# Mutating a minibinder against a gluconate 2-dehydrogenase subunit 3 family protein

The target is a gluconate 2-dehydrogenase subunit 3 family protein from Chloroflexota.

Target sequence: MPTIDRQLTDVDRVVLTRVMDLIIPPAGDFPGAGGLGLAERLERASMRYGRLRSGLLTVLDAMSLDIASRIEGGFAALDEERQIAAVASVESDLPIQFSEFVELVYETYYTNSRVYEHIGWAGRPPQPEGFDLKPWDPTILEKIRTREPFWRGVR

Starting binder sequence: GKTPQEQADEYLEQLKEMKKKGTLTRVAFIEITARILYNLHVLIPDIDDDVYLGYIRQIIEVGR

Predicted complex (target, then binder):
Amino acid sequence: MPTIDRQLTDVDRVVLTRVMDLIIPPAGDFPGAGGLGLAERLERASMRYGRLRSGLLTVLDAMSLDIASRIEGGFAALDEERQIAAVASVESDLPIQFSEFVELVYETYYTNSRVYEHIGWAGRPPQPEGFDLKPWDPTILEKIRTREPFWRGVR
Amino acid sequence: GKTPQEQADEYLEQLKEMKKKGTLTRVAFIEITARILYNLHVLIPDIDDDVYLGYIRQIIEVGR
Repeated sequence: MPTIDRQLTDVDRVVLTRVMDLIIPPAGDFPGAGGLGLAERLERASMRYGRLRSGLLTVLDAMSLDIASRIEGGFAALDEERQIAAVASVESDLPIQFSEFVELVYETYYTNSRVYEHIGWAGRPPQPEGFDLKPWDPTILEKIRTREPFWRGVR
Repeated sequence: GKTPQEQADEYLEQLKEMKKKGTLTRVAFIEITARILYNLHVLIPDIDDDVYLGYIRQIIEVGR
């Protein structure tokens, strides 16, 4: 069933914020995608990429139908294990739409200036007159290589 | 010199190589991904949306 375009409700934004943290969780002192407060920016990005907006809305509609969430009084009331299970169920049922949603999450998080500041990259957002970047140091990967891998996907 | 897209391709290959070797950290993933997307979105302002999002899909796959 095609999803009709609509604005996100306050409930949608609560769910979205939490799911963004499940997809890109916090690491050490740095917040995840939800903790950076990026839900509104993600919604704006969805306006630019219509296919991804359809995926976003379809995923949020499916999340609203999660039985455990409805029984417990909302997605945010579930413990993390049950939240992950609900998200995994949506991914299993709607893999294309979920992939489109994850594309929005990645685009939103990894283009955000606070993320750039966290890693020490240039420290400045793009500017109309140009962006003054240090040359990329290829030895930086050697310094990072000894750290434990962190990444995870949604199960 | 290399175009911004050619540079992004090299960064993407570095991401894939680090993942394959088991040495990809979150810091490296964030930094290299940010450089890829800056090269594509900022340095190629007229980039085709499907091309741009195709890079994002590859980055997602690396991060699994």

All structures and binding changes here are computed predictions, not measurements.

## E to Q at position 31, A to E at 34, R to L at 35

Are these binder mutations harmful or helpful?

Prediction: Very harmful, apparently. The starting design remains the reference, the best design so far.

Binder A34 and R35 originally rest against target W121, and also against Y116 and W136 respectively. E34 instead hydrogen-bonds to target Y110, L35 only grazes L133, and Q31 trades I119 for W136. The binder shifts, and its R26 loses a backbone hydrogen bond. Leaving the aromatic patch around target W121 may contribute to the loss.

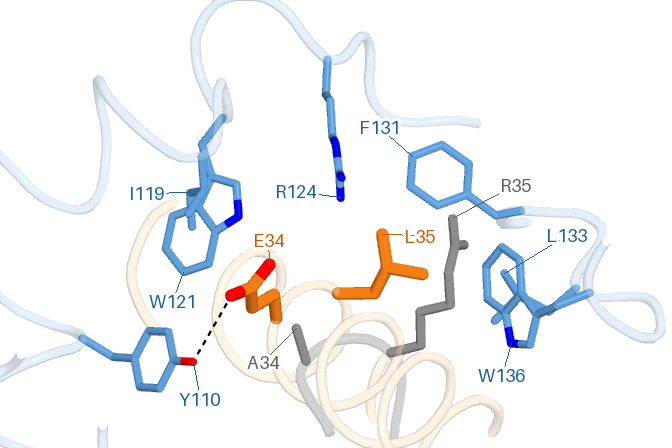
A to E at 34 and R to L at 35 near target Y110, W121 and W136, with old side chains gray, new ones orange and target residues blue. These views use one predicted model apiece and draw its polar contacts as dashes; the text goes by what most predictions agree on, which may be fewer bonds.

## F to L at position 29, I to L at 32, L to E at 53

Would this trio be a gain or a loss for binding?

Prediction: A large loss.

In the reference, binder F29 lies against target Y106 and Y110, L53 meets Y49 and L52, and I32 hardly reaches L141. The mutant cannot be placed reliably, so its contacts are unknown. Removing a ring and putting charge against hydrophobic neighbors are both plausible costs.

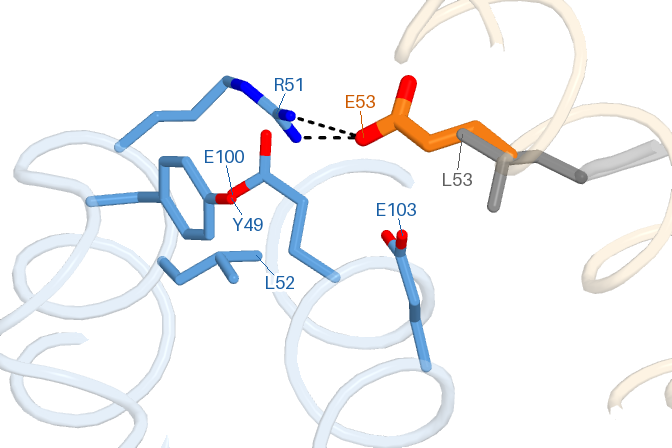
L to E at 53, near target Y49, R51 and L52.

## Y to G at position 11, A to I at 34, H to F at 41

Can these mutations be regarded as beneficial for engaging the target?

Prediction: No, they are strongly detrimental.

No dependable binding arrangement emerges. Glycine removes the binder ring that touched target W136 and tends to destabilize helices, while isoleucine may crowd the spot alanine occupied beside target Y116 and W121. Binder H41 had only brushed target Y49.

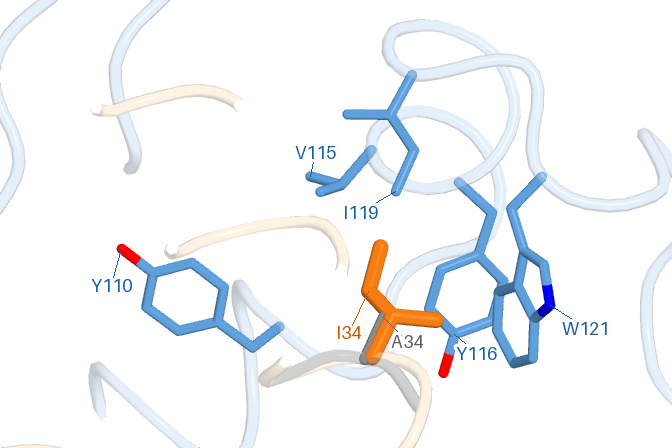
A to I at 34, overlaid on the reference pose near target Y110, Y116 and W121.

## K to F at position 19, R to V at 26, E to F at 31

Is this mutant an improvement over the reference?

Prediction: No, it is a long step backward.

Its position on the target is uncertain. In the reference, binder K19 touches target W151, E31 touches I119, and R26 hydrogen-bonds to Y109 and the backbone of P25. Valine's side chain cannot make those bonds, which may be part of the problem.

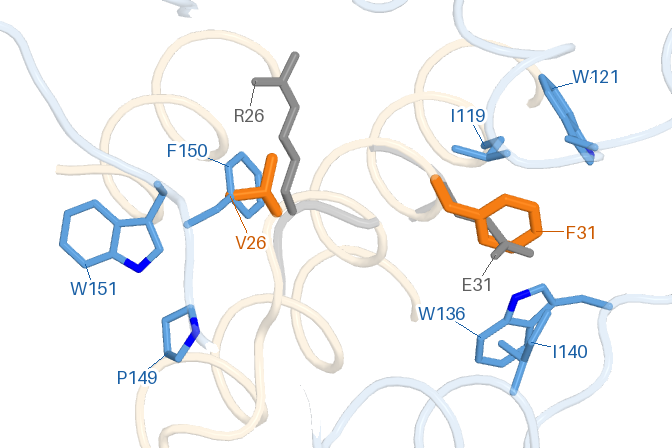
R to V at 26 and E to F at 31, overlaid on the reference pose near target I119, F150 and W151.

## M to I at position 18, V to Y at 27, R to N at 57

Does this mutant represent an improvement in binding?

Prediction: No, a major regression.

Binder I18 loses methionine's contact with target L141. Y27, for all its bulk, only skims target H118. N57 escapes the like charge of target R51, but reduces a salt bridge with E103 to a hydrogen bond. Little seems to be gained for what is given up.

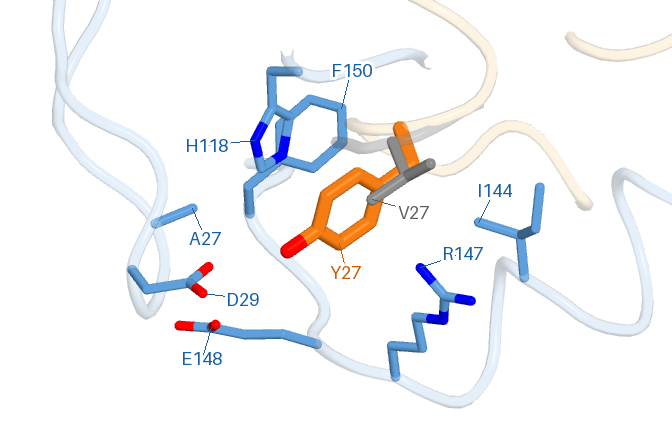
V to Y at 27, near target H118, I144 and R147.

## V to W at position 27, F to L at 29, A to W at 34

Is this combination harmful or helpful?

Prediction: Decidedly harmful, it seems.

The tryptophans do find partners: binder W27 meets target F30 and I144, and W34 adds Y110 to alanine's contacts. But L29 leaves target Y106 and scarcely reaches Y110, the binder moves, and its Y38 loses target W121. Extra hydrophobic contact does not guarantee a better fit.

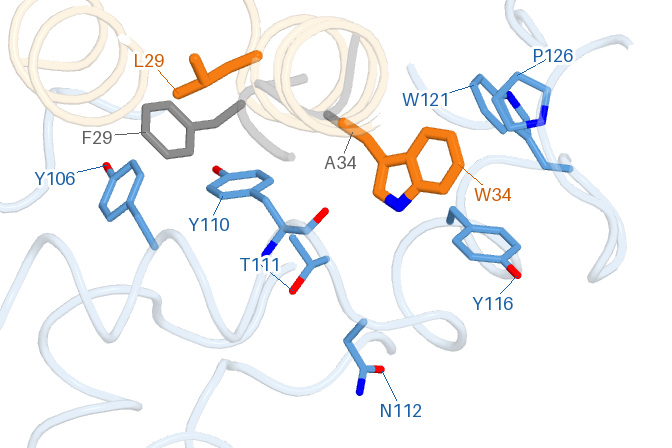
A to W at 34 and F to L at 29, near target Y106, Y110, Y116 and W121.

## K to A at position 21

Would K to A at position 21 be a gain or a loss for binding?

Prediction: Neither one, and the reference stays the same.

This position in the binder's first helix makes no lasting target contact with either side chain, which probably explains its tolerance.

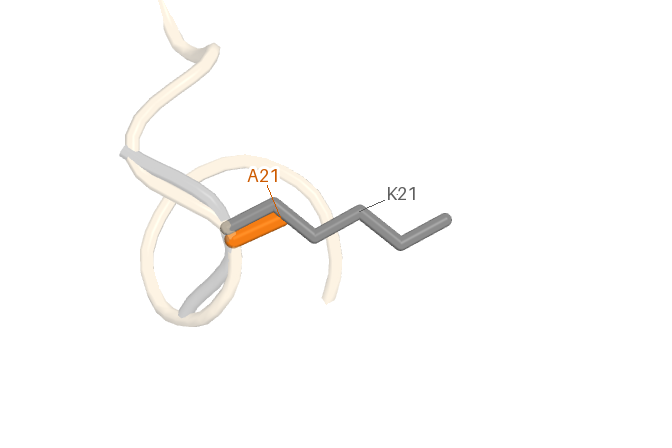
K to A at 21, with the old binder overlaid on the new pose and no target residue close enough to draw.

## K to E at position 19, R to Y at 35, I to T at 59

Can this trio be considered beneficial for engaging the target?

Prediction: No, it is highly detrimental.

Each original binder residue leans on a target ring: K19 on W151, R35 on W121 and W136, and I59 on Y106. Lysine and arginine can lie across rings much as hydrophobic residues do. The replacements may disturb this packing, but the mutant has no trustworthy pose to check.

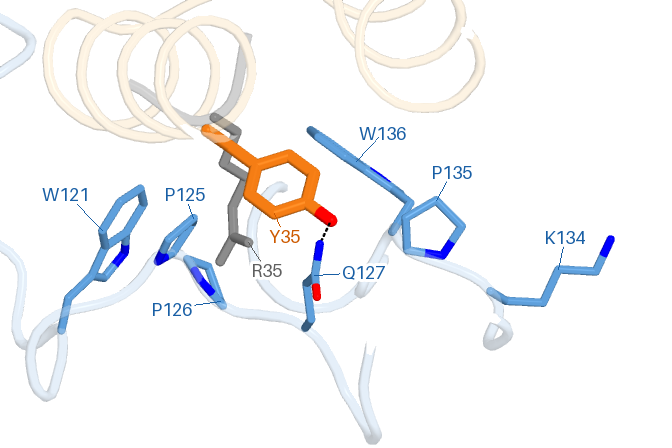
R to Y at 35, near target W121, P126 and W136.

## K to A at position 21, H to K at 41, R to K at 57

Does this mutant improve on the reference?

Prediction: Yes, an improvement. It becomes the reference, carrying all three mutations forward.

Where binder H41 only brushed target Y49, K41 forms a salt bridge with E107. K57 still rests on target E103, giving up arginine's salt bridge but also its closeness to the positive R51. That target arginine now pairs with binder D50. Since A21 made no difference alone, better charge matching from the other two mutations is the likely explanation.

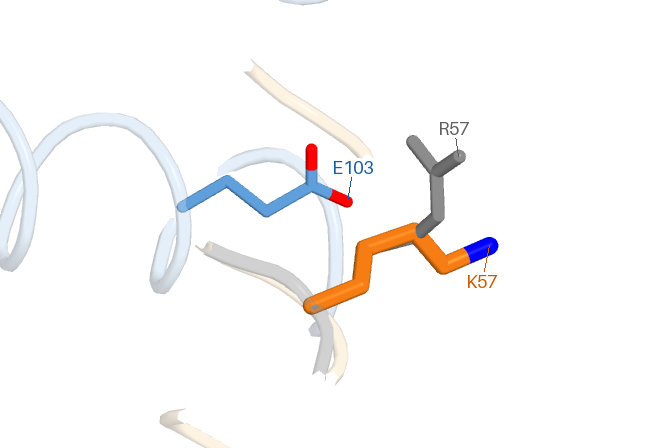
R to K at 57 beside target E103, with the old binder overlaid on the new pose.

## I to V at position 56

Does I to V at position 56 represent an improvement in binding?

Prediction: No, a steep regression.

Binder I56, in the third helix, packs against target E103 and E107, whereas valine, one carbon smaller, reaches only E103. The binder shifts, losing its D50 salt bridge and its K57 contact. Isoleucine's reach appears to hold this helix in place, even though its partners are charged.

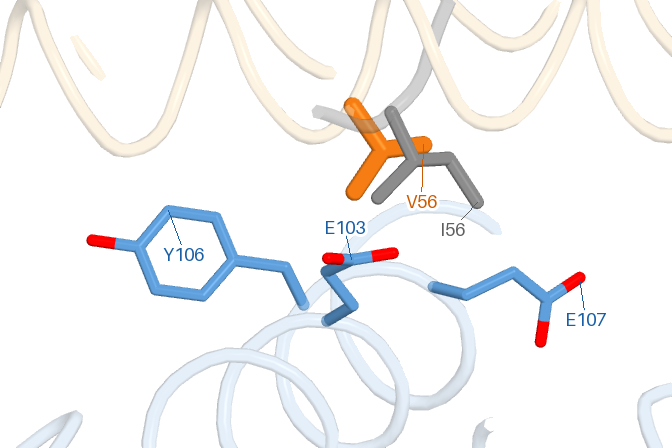
I to V at 56, near target E103, Y106 and E107.

## F to Y at position 29, D to E at 50, I to L at 60

Are these mutations harmful or helpful?

Prediction: Very harmful, apparently.

Binder E50 preserves the salt bridge to target R51, and L60 keeps V102, E103 and Y106. Y29, however, holds target Y106 without Y110. As the pose changes, binder R26 loses its bond to target P25, and A34 swaps Y116 for Y110. Even conservative substitutions can evidently unseat the second helix.

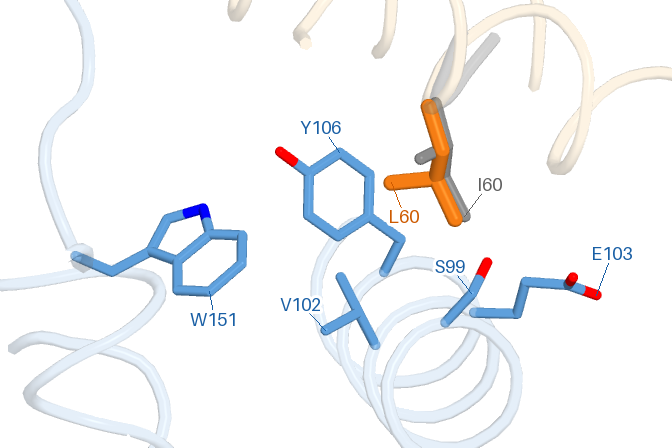
I to L at 60, near target V102, E103 and Y106.

## F to L at position 29

Would F to L at position 29, on its own, be a gain or a loss?

Prediction: A heavy loss.

Binder L29 abandons target Y106 and Y110 for V154, the pose moves, and the D50 salt bridge disappears. Being hydrophobic seems insufficient here, as the two target tyrosines probably favor a flat ring. This mutation could also account for much of the decline in the two earlier mutants containing it.

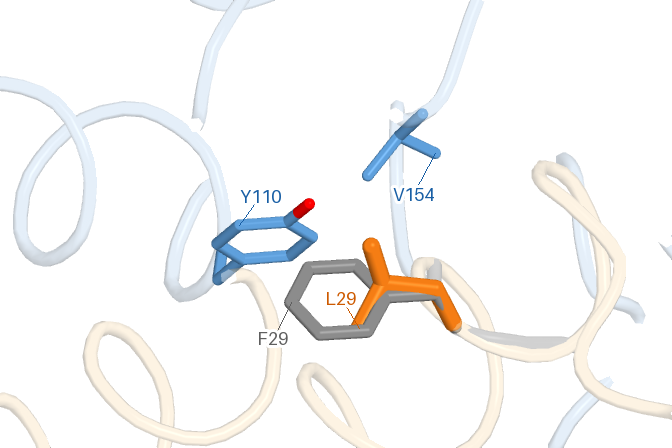
F to L at 29 near target Y110 and V154, with the old binder overlaid on the new pose.

## F to Y at position 29

Can F to Y at position 29 alone be regarded as beneficial?

Prediction: No, it is severely detrimental.

Binder Y29 gains a hydrogen bond to target Y106 but again loses Y110. In the shifted pose, binder L37 leaves target T111, and K41 bonds to Y49 while approaching the like charge of R48. Leucine and tyrosine both fail to span the two target rings, suggesting that phenylalanine's exact shape matters.

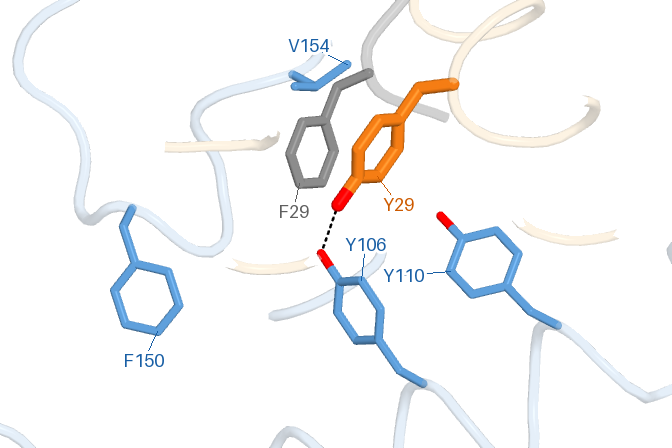
F to Y at 29, near target Y106 and Y110.

## Y to E at position 11, R to K at 26, Y to D at 38

Is this mutant an improvement over the reference?

Prediction: No, it falls far behind.

Binder K26 keeps the positive charge but loses arginine's hydrogen bond to target P25, and the pose shifts. D38 still touches target Y116 and trades P126 for P125, though a small acid probably suits these rings less well than tyrosine does. Position 11 has no stable contact in either the current reference or the mutant.

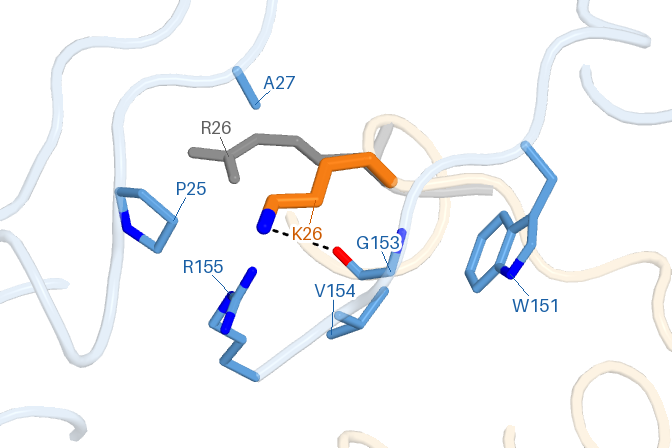
R to K at 26 near target P25, A27 and V154, with the old binder overlaid on the new pose.

## I to T at position 44

Does I to T at position 44 represent an improvement in binding?

Prediction: Yes, an improvement, and T44 joins the reference.

Neither side chain at this binder loop position touches the target consistently, so direct contacts do not explain the result. The effect may be indirect: the pose adjusts, and binder Q7, I30 and Y38 pick up target P128, F30 and P125 respectively.

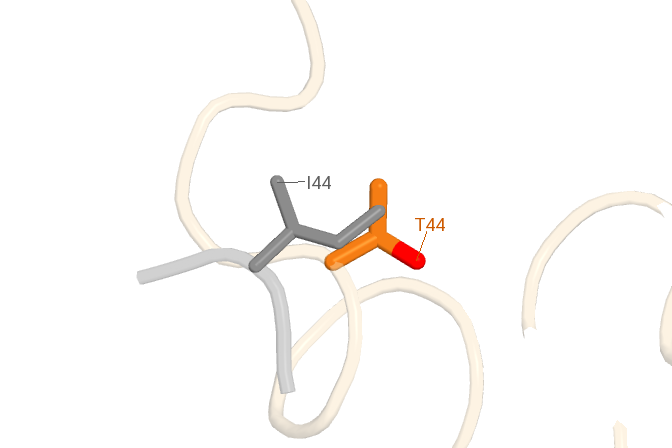
I to T at 44, with no target residue close enough to draw.

## I to L at position 30, I to R at 56, R to I at 64

Is this trio harmful or helpful?

Prediction: Seriously harmful, it appears.

Binder R56 forms salt bridges with target E100, E103 and E107, but in a different binding arrangement. L30 gives up target F30, Y110 and I119 for Y106, and I64 exchanges faint contacts with E91 and W151 for faint ones with I96 and S99. Attractive charge pairs apparently cannot make up for the lost fit.

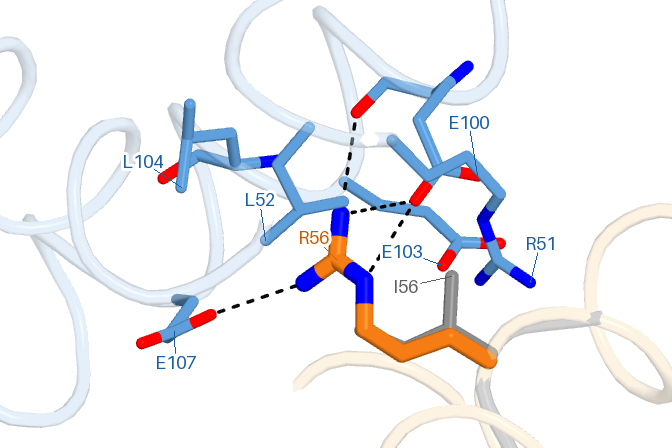
I to R at 56 near target E100, E103 and E107, with the old binder overlaid on the new pose.

## V to D at position 27, I to T at 30, T to A at 33

Would these mutations be a gain or a loss for binding?

Prediction: A gain, and all three are kept.

Binder D27 replaces valine's packing against target I144 with a salt bridge to R147. T30 lets go of target F30 but retains Y110 and I119, and A33 keeps Y110. Binder Q7 leaves target P128 to hydrogen-bond with the F131 backbone, while Q14 meets W136. The new charge pair and smaller side chains may both help, but none is tested alone.

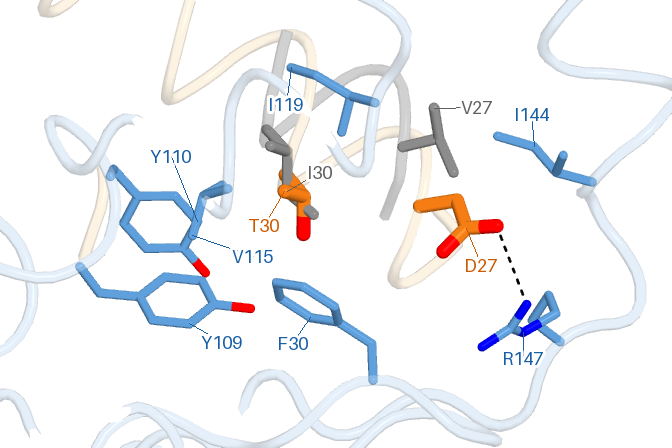
I to T at 30 and V to D at 27, near target Y110, I119 and R147.

## The final design and what the target wants

This last mutant is the best overall, with a confidently modelled interface and much better predicted binding than the start. It carries A21, D27, T30, A33, K41, T44 and K57.

Final binder sequence: GKTPQEQADEYLEQLKEMKKAGTLTRDAFTEIAARILYNLKVLTPDIDDDVYLGYIKQIIEVGR

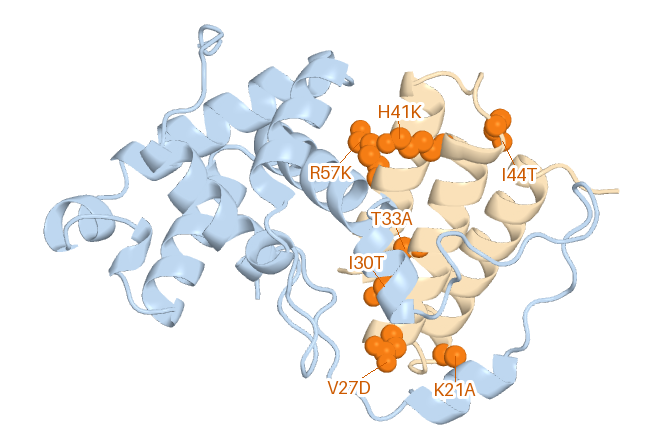
The final complex, with the target pale blue, the binder pale orange and side chains that differ from the start as orange spheres.

The predictions favor a close fit along the binder's second and third helices. The firmest preferences are phenylalanine at 29, spanning target Y106 and Y110, and isoleucine at 56, against E103 and E107. The best design also uses small residues at 30, 33 and 34 against the target's aromatic surface, R35 and Y38 on target W121, and hydrophobic L53, I59 and I60. Binder R26 supplies hydrogen bonds to target P25 and Y109.

Around this packing, the predictions favor complementary charges: binder D27, D49 and D50 opposite target R147, R48 and R51, and binder K41 and R64 opposite target E107 and E91. Away from the interface, they tolerate alanine at 21 and prefer threonine at 44.

They argue against leucine or tyrosine at 29 and valine at 56. Enlarging A34, replacing R26 or R35, and putting arginine at 56 also look risky, although those mutations appear only in combinations.